The target is the control of competence regulator ComK, YlbF/YmcA, from Pseudobutyrivibrio.

Its sequence is: MDKLKLEELYSKMMQLHERAEIVFSQDGVPSMMKNEFKNKVSQYNEMYENCETMKLMTSKQETIDNLLNQQAEILNVRINWELGWVKTVLEHISNK

We start from this 63-residue minibinder: SKELIKKSKKSLDKMTKIREDMIKELEEKGGDDELSKFMIDHLKQDIKFSKLTHKILVKLANA

Folding the sequences together gives this model.
């Protein structure tokens, strides 16, 4: 895994959250889901910033590369889960 | 870096509690409603993702 792949995944998640905002802003979305979407985005941004800050403070490059691979794996799975969540919510409010 | 980990853990624990309370509310009210079951599953997965991401932060601090 290299840094370029992780940056692509960060960009993909940012795009997902921007597009999902349109879905969760709709009147048919229950308030609990709207609140959880806001919490999810806020928590993601905080955790991303904290990880980026900690990477700058770490001096062992070999260890960083391994952790970047793990972070990319987690992020890829998370993107697919959040995409599925957005699609299901959109389908629900459109059909019901 | 110790301060950042401590702050991150406190934030993680707060958000986990919020999500667990949401799960409990959904289980008490709905149970069989398709959207409620879907939301419960998603909340559980978000708890897992946030804990995994926090583990990465801890590992970075120890690297």
């Amino acid at each position: 895994m290299d840094k370029l792949k992780l940056e692509e995944l960060y960009s993909k998640m940012m795009q997902l959250h921007e597009r999902a905002e349109i879905v969760f802003s709709q009147d048919g979305v229950p308030s609990m889901m709207k609140n959880e979407f806001k919490n999810k985005v806020s928590q993601y941004n905080e955790m991303y910033e904290n990880c980026e800050t900690m990477k700058l403070m770490t001096s062992k490059q070999e260890t960083i590369d391994n952790l970047l691979n793990q972070q990319a794996e987690i992020l890829n799975v998370r993107i697919n889960w959040e995409l599925g969540w957005v699609k299901t919510v959109l389908e629900h409010i459109s059909n019901k | 870096s110790k301060e950042l980990i401590k702050k991150s853990k406190k934030s993680l624990d707060k958000m986990t509690k919020i999500r667990e309370d949401m799960i409990k509310e959904l289980e008490e009210k709905g149970g069989d409603d398709e959207l409620s079951k879907f939301m419960i599953d998603h909340l559980k997965q978000d708890i897992k993702f946030s804990k995994l991401t926090h583990k990465i932060l801890v590992k970075l601090a120890n690297a």

Every structure and outcome here reflects a computed prediction of the interface, not a laboratory measurement.

The first trial is Phe49→Leu, in the binder's second helix, where the phenylalanine rests against the target's Val77, Arg78 and Trp81. The design scores about level with the start, which remains the incumbent, our best design so far. Leucine keeps Val77 and Arg78 but loses Trp81, so that ring contact seems dispensable.

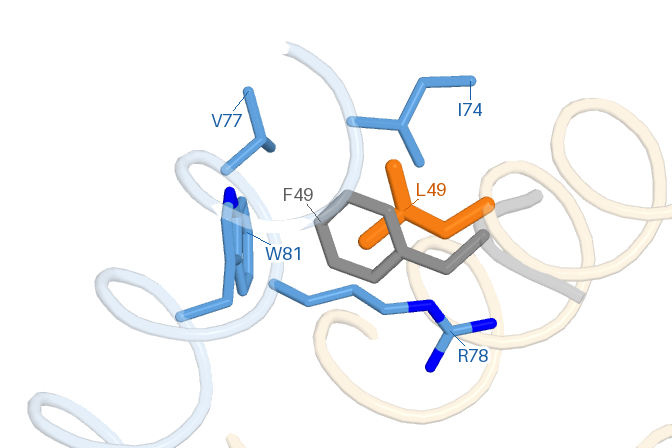
Phe49→Leu beside target Val77, Arg78 and Trp81, with the old side chain in gray, the new one in orange and target residues in blue. Each close-up shows one of several predicted models, with close polar atoms joined by dashes; some don't hold up in repeat predictions, and the text doesn't count them.

Next is Arg19→Ala, in the first helix. The arginine lies against target Glu36, forms a salt bridge with it, and hydrogen-bonds to target Gln43. Predicted affinity decreases sharply, and we keep arginine. The alanine variant cannot be placed reliably on the target, so we can only infer that a methyl group leaves too much of this site unfilled.

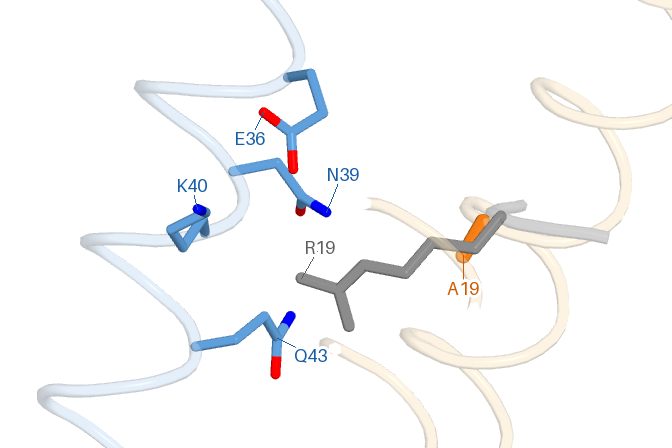
Arg19→Ala with target Glu36, Asn39, Lys40 and Gln43.

Glu25→Asp shortens a first-helix side chain that touches the target's Met32. Predicted binding is essentially unchanged, and the edit is dropped. Aspartate makes no consistent target contact, suggesting that the glutamate's contact contributes little.

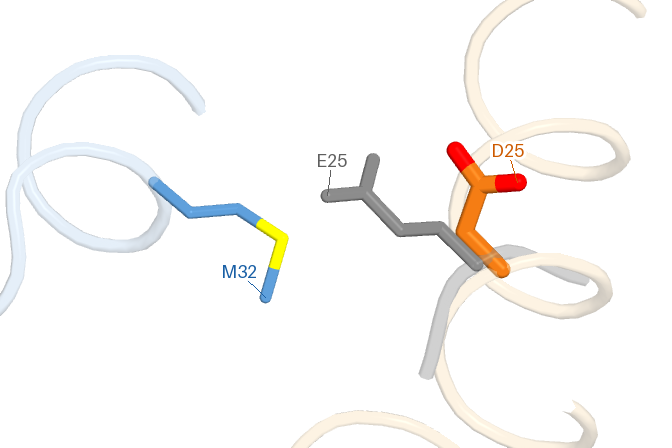
Glu25→Asp near target Met32.

In the second helix, Phe38→Val replaces a ring that leans on target Trp85 and Thr88. It scores about the same as the incumbent, so phenylalanine stays. Valine reaches only Thr88; apparently this position need not cover the tryptophan.

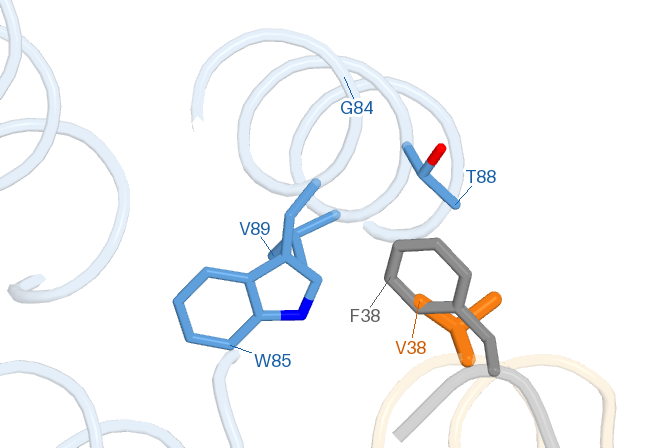
Phe38→Val beside target Trp85 and Thr88.

A turn earlier, Leu35→His puts a polar ring where leucine meets the target's Met33 and His92. Predicted affinity hardly moves, and the incumbent stands. The new histidine retains His92 and lets go of Met33, a hydrophobic contact that seems to matter little.

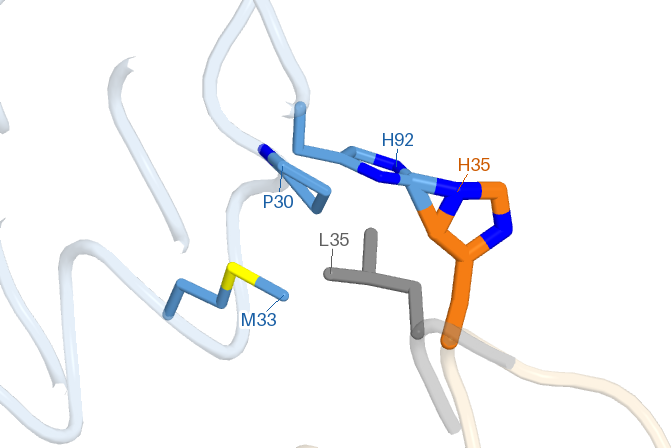
Leu35→His with target Pro30, Met33 and His92.

Now Phe49→Val revisits the ring lying on target Val77, Arg78 and Trp81. The result is a tie, and we leave phenylalanine in place. Valine touches Arg78 and Trp81 but not Val77. Together with the leucine trial, this suggests that smaller hydrophobic side chains serve about equally well here.

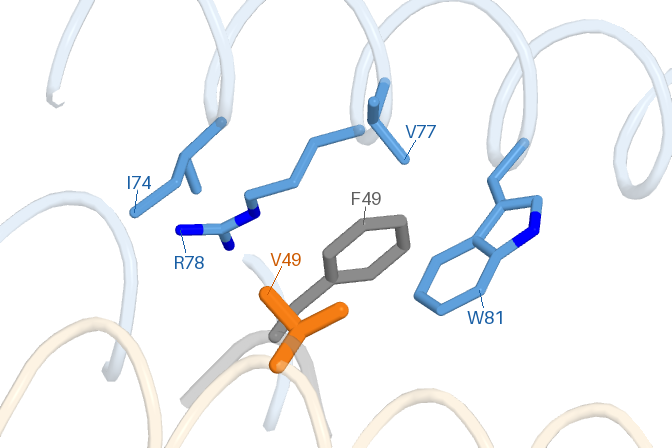
Phe49→Val beside target Val77, Arg78 and Trp81.

Near the end of the second helix comes Leu60→Met. The leucine contacts target Cys51, Met54, Lys55 and Leu67, with a backbone hydrogen bond to Thr58. The edit is predicted to strengthen binding, and this design becomes the incumbent. Methionine keeps Met54 and Leu67 and trades the other contacts for target Ile64 and Leu68. Elsewhere, binder Ile56 gains target Leu67, among other shifts. Probably the longer, flexible side chain settles into this hydrophobic patch better than branched leucine can.

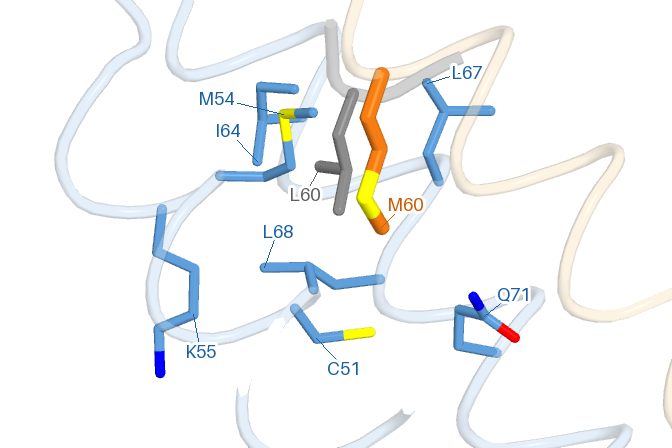
Leu60→Met among target Cys51, Met54, Lys55, Ile64, Leu67 and Leu68.

With Met60 carried forward, we try Thr53→Asn in the binder's second helix, where threonine touches target Met47. Predicted affinity holds steady, and the edit is set aside. Asparagine touches the same methionine, so either small polar residue appears to fit.

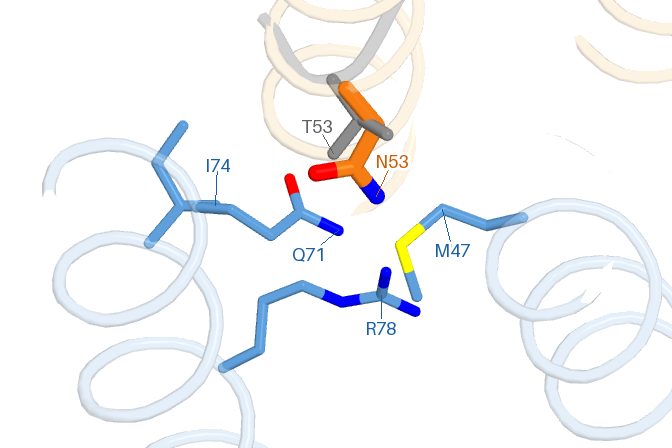
Binder Thr53→Asn with target Met47, Gln71, Ile74 and Arg78.

Arg19→Phe puts an uncharged ring in place of the arginine that pairs with target Glu36 and hydrogen-bonds to Gln43. It scores on a par with the incumbent, which keeps its arginine. Phenylalanine gives up those polar bonds but lies against target Glu36, Asn39 and Lys40. Compare that with alanine: it looks as though bulk and packing can make up for the salt bridge.

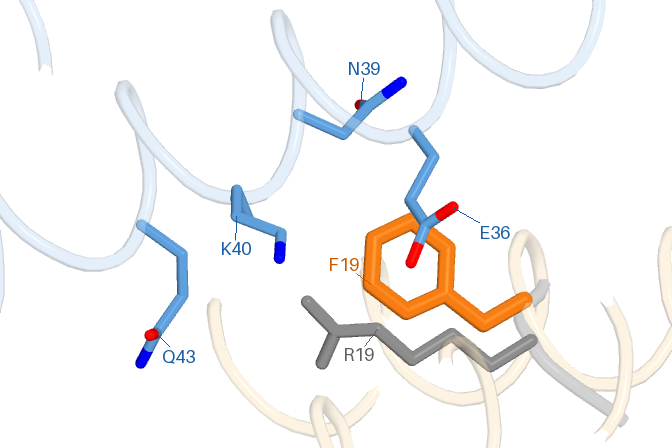
Arg19→Phe with target Glu36, Asn39, Lys40 and Gln43.

Leu43→Met changes a second-helix residue that also rests on target Glu36. Predicted binding stays much as it was, so leucine remains. Methionine keeps that contact, while binder Met22 picks up target Glu36 and binder Leu35 picks up target Pro30. Added contacts, then, need not improve a prediction.

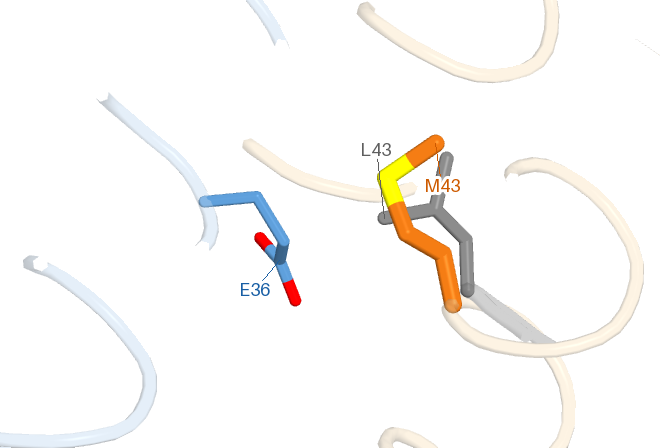
Leu43→Met next to target Glu36.

At the start of the first helix, Leu4→Met alters a residue touching the target's Asn50 and Thr53. The two designs score alike, and the incumbent stays. Methionine also reaches target Met54, but binder Ile5 and Ala61 lose that same residue, so the changes may cancel.

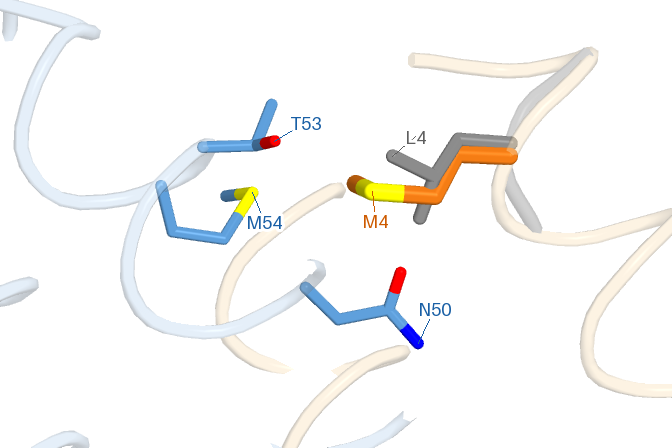
Leu4→Met beside target Asn50, Thr53 and Met54.

Leu57→Thr brings a smaller, polar side chain to the second helix, where leucine sits against target Asn50 and Met54. There is no appreciable change in predicted affinity, and we keep leucine. Threonine only grazes target Asn50 and Gln71. A new hydrogen bond from binder Ser50 to target Gln43 might offset the lost packing.

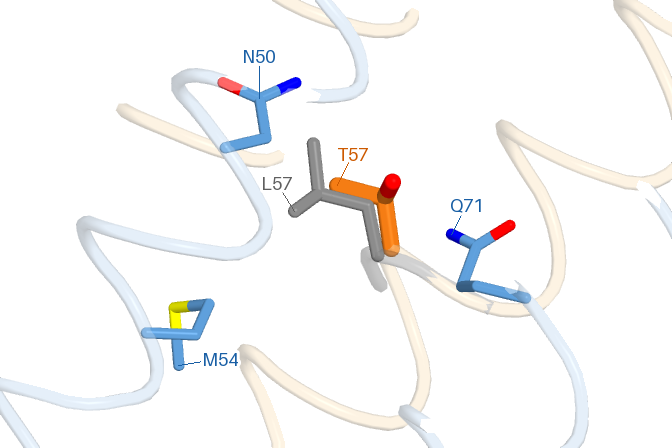
Leu57→Thr with target Asn50, Met54 and Gln71.

Back in the first helix, Leu4→Asn swaps the leucine on target Asn50 and Thr53 for an amide. It scores roughly even with the incumbent and is not adopted. Asparagine merely brushes those residues and Met54, while binder Asp46 gains a salt bridge to target Arg78. Since methionine is also tolerated, position 4 seems undemanding.

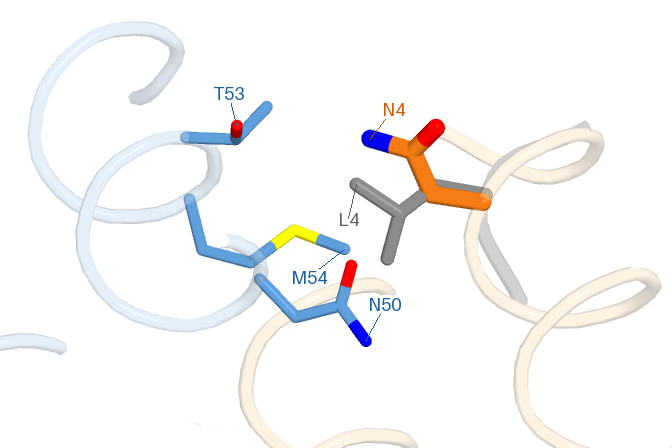
Leu4→Asn beside target Asn50, Thr53 and Met54.

Further along that helix is Ile18→Thr, at a residue that scarcely reaches the target's Asn39. Predicted binding is about the same, and isoleucine stays. Threonine's contact is just as faint, so there is probably little to gain or lose through this swap.

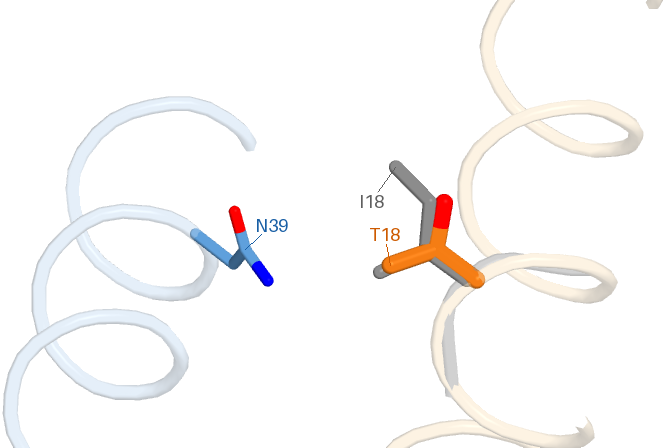
Ile18→Thr near target Asn39.

Leu35→Ala trims away most of the second-helix side chain that meets target Met33 and His92. The design scores level with the incumbent, which we retain. Alanine has no lasting contact with the target. As with histidine here, the likely lesson is that this position bears little of the load.

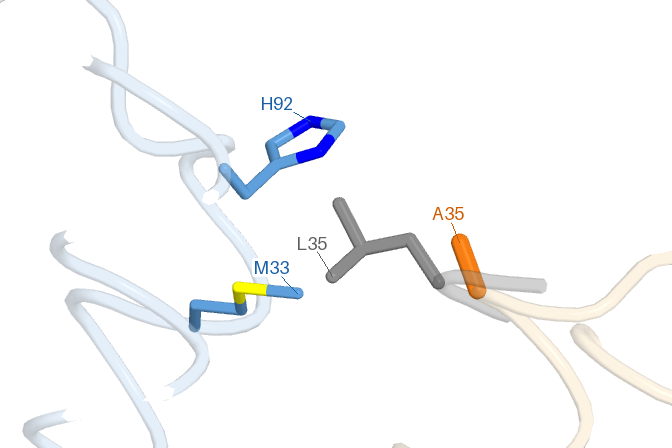
Leu35→Ala with target Met33 and His92.

Leu26→Glu introduces a charge late in the first helix, where leucine touches target Met32. Predicted affinity is largely unaffected, and the edit is left behind. Glutamate still lies against Met32, presumably through the hydrocarbon part of its side chain, although binder Glu25 loses its own contact there.

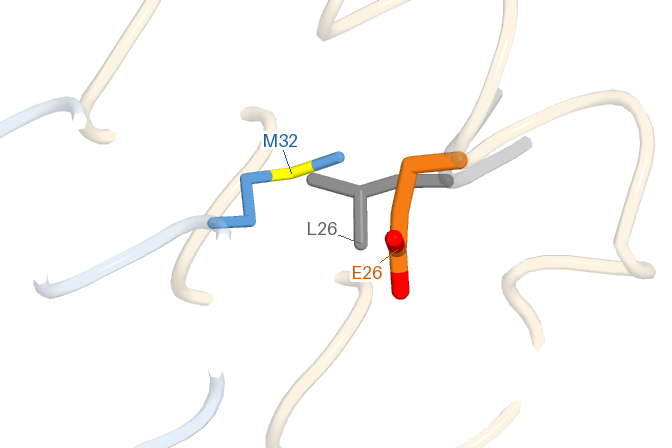
Leu26→Glu next to target Met32.

Now consider His42→Asp, in the second helix. The histidine hydrogen-bonds to target Lys40 and Trp81, and nestles against both of them and Trp85. This design is predicted to bind more tightly and takes over as the incumbent. Aspartate forms a salt bridge with Lys40 and hydrogen-bonds to Trp81 and Trp85, still touching the latter. A carboxylate can both pair with lysine and accept hydrogen bonds from the NH groups of tryptophan rings. That plausibly outweighs the cost of sitting near the like charge of target Glu36.

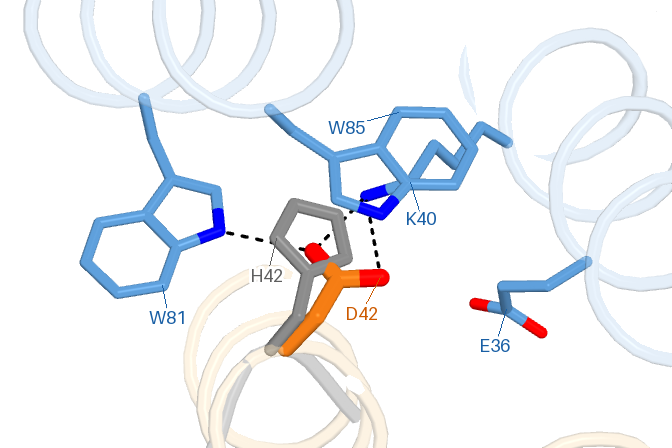
His42→Asp among target Glu36, Lys40, Trp81 and Trp85.

On the design carrying Met60 and Asp42, Met15→Lys changes a first-helix residue lying against target Asn39 and Gln43. Predicted affinity increases, and the edit joins the incumbent. Lysine preserves both contacts, touches and hydrogen-bonds to target Ser42, and forms a salt bridge with target Glu46. Its long hydrocarbon stem likely does the methionine's job, while its charged tip suits the polar, acidic surroundings.

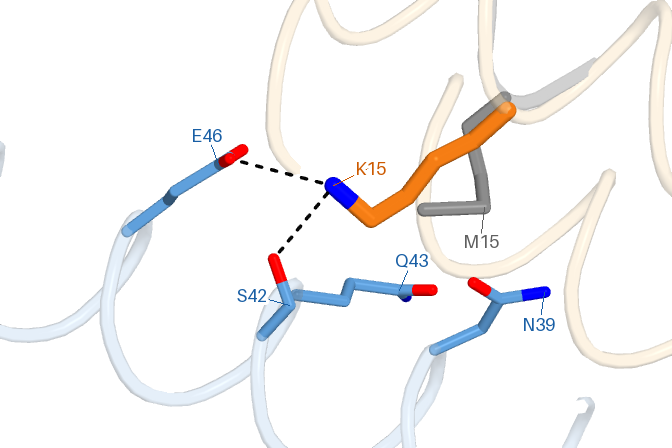
Met15→Lys with target Asn39, Ser42, Gln43 and Glu46.

One turn along, Arg19→Gln substitutes a shorter, neutral side chain for the arginine that rests on target Glu36, pairs with its charge and hydrogen-bonds to Gln43. The design scores far below the incumbent, so arginine stays. Glutamine hydrogen-bonds to Glu36, but the packing, the salt bridge and the bond to Gln43 are gone, and binder Lys15 no longer lies against target Ser42. Although the edits at position 19 come on different incumbents, together they suggest that it needs a large side chain lying against the target.

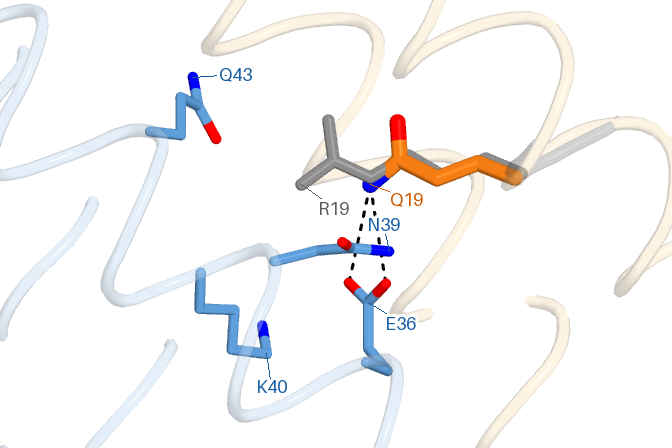
Arg19→Gln with target Glu36, Asn39, Lys40 and Gln43.

The best design overall combines Leu60→Met, His42→Asp and Met15→Lys. It scores far above the start, and its interface is predicted with confidence.

Its sequence is: SKELIKKSKKSLDKKTKIREDMIKELEEKGGDDELSKFMIDDLKQDIKFSKLTHKILVKMANA

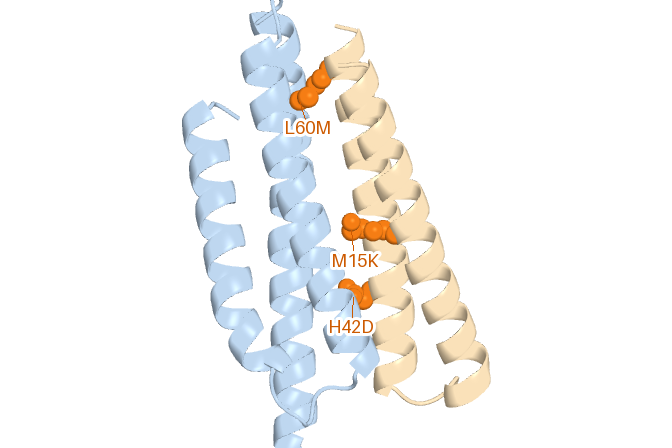
The whole final complex, with the target in pale blue, the binder in pale orange and the side chains that differ from the start as orange spheres.

So what does this target want from a binder? On the binder's first helix, the predictions favor lysine at 15, long and positive enough to pair with target Glu46, and a large residue at 19. Arginine serves there against target Glu36 and Gln43, and phenylalanine does about as well. On the second helix, they favor aspartate at 42, facing target Lys40, Trp81 and Trp85, and a flexible hydrophobic methionine at 60, reaching target Met54, Ile64, Leu67 and Leu68.

Binder positions 4, 18, 25, 26, 35, 38, 43, 49, 53 and 57 tolerate the edits tried, though only one at a time has been examined, and none brings a predicted gain. What the predictions warn against is shrinking position 19 to alanine or glutamine: even a side chain that still offers a hydrogen bond there is predicted to bind far more weakly.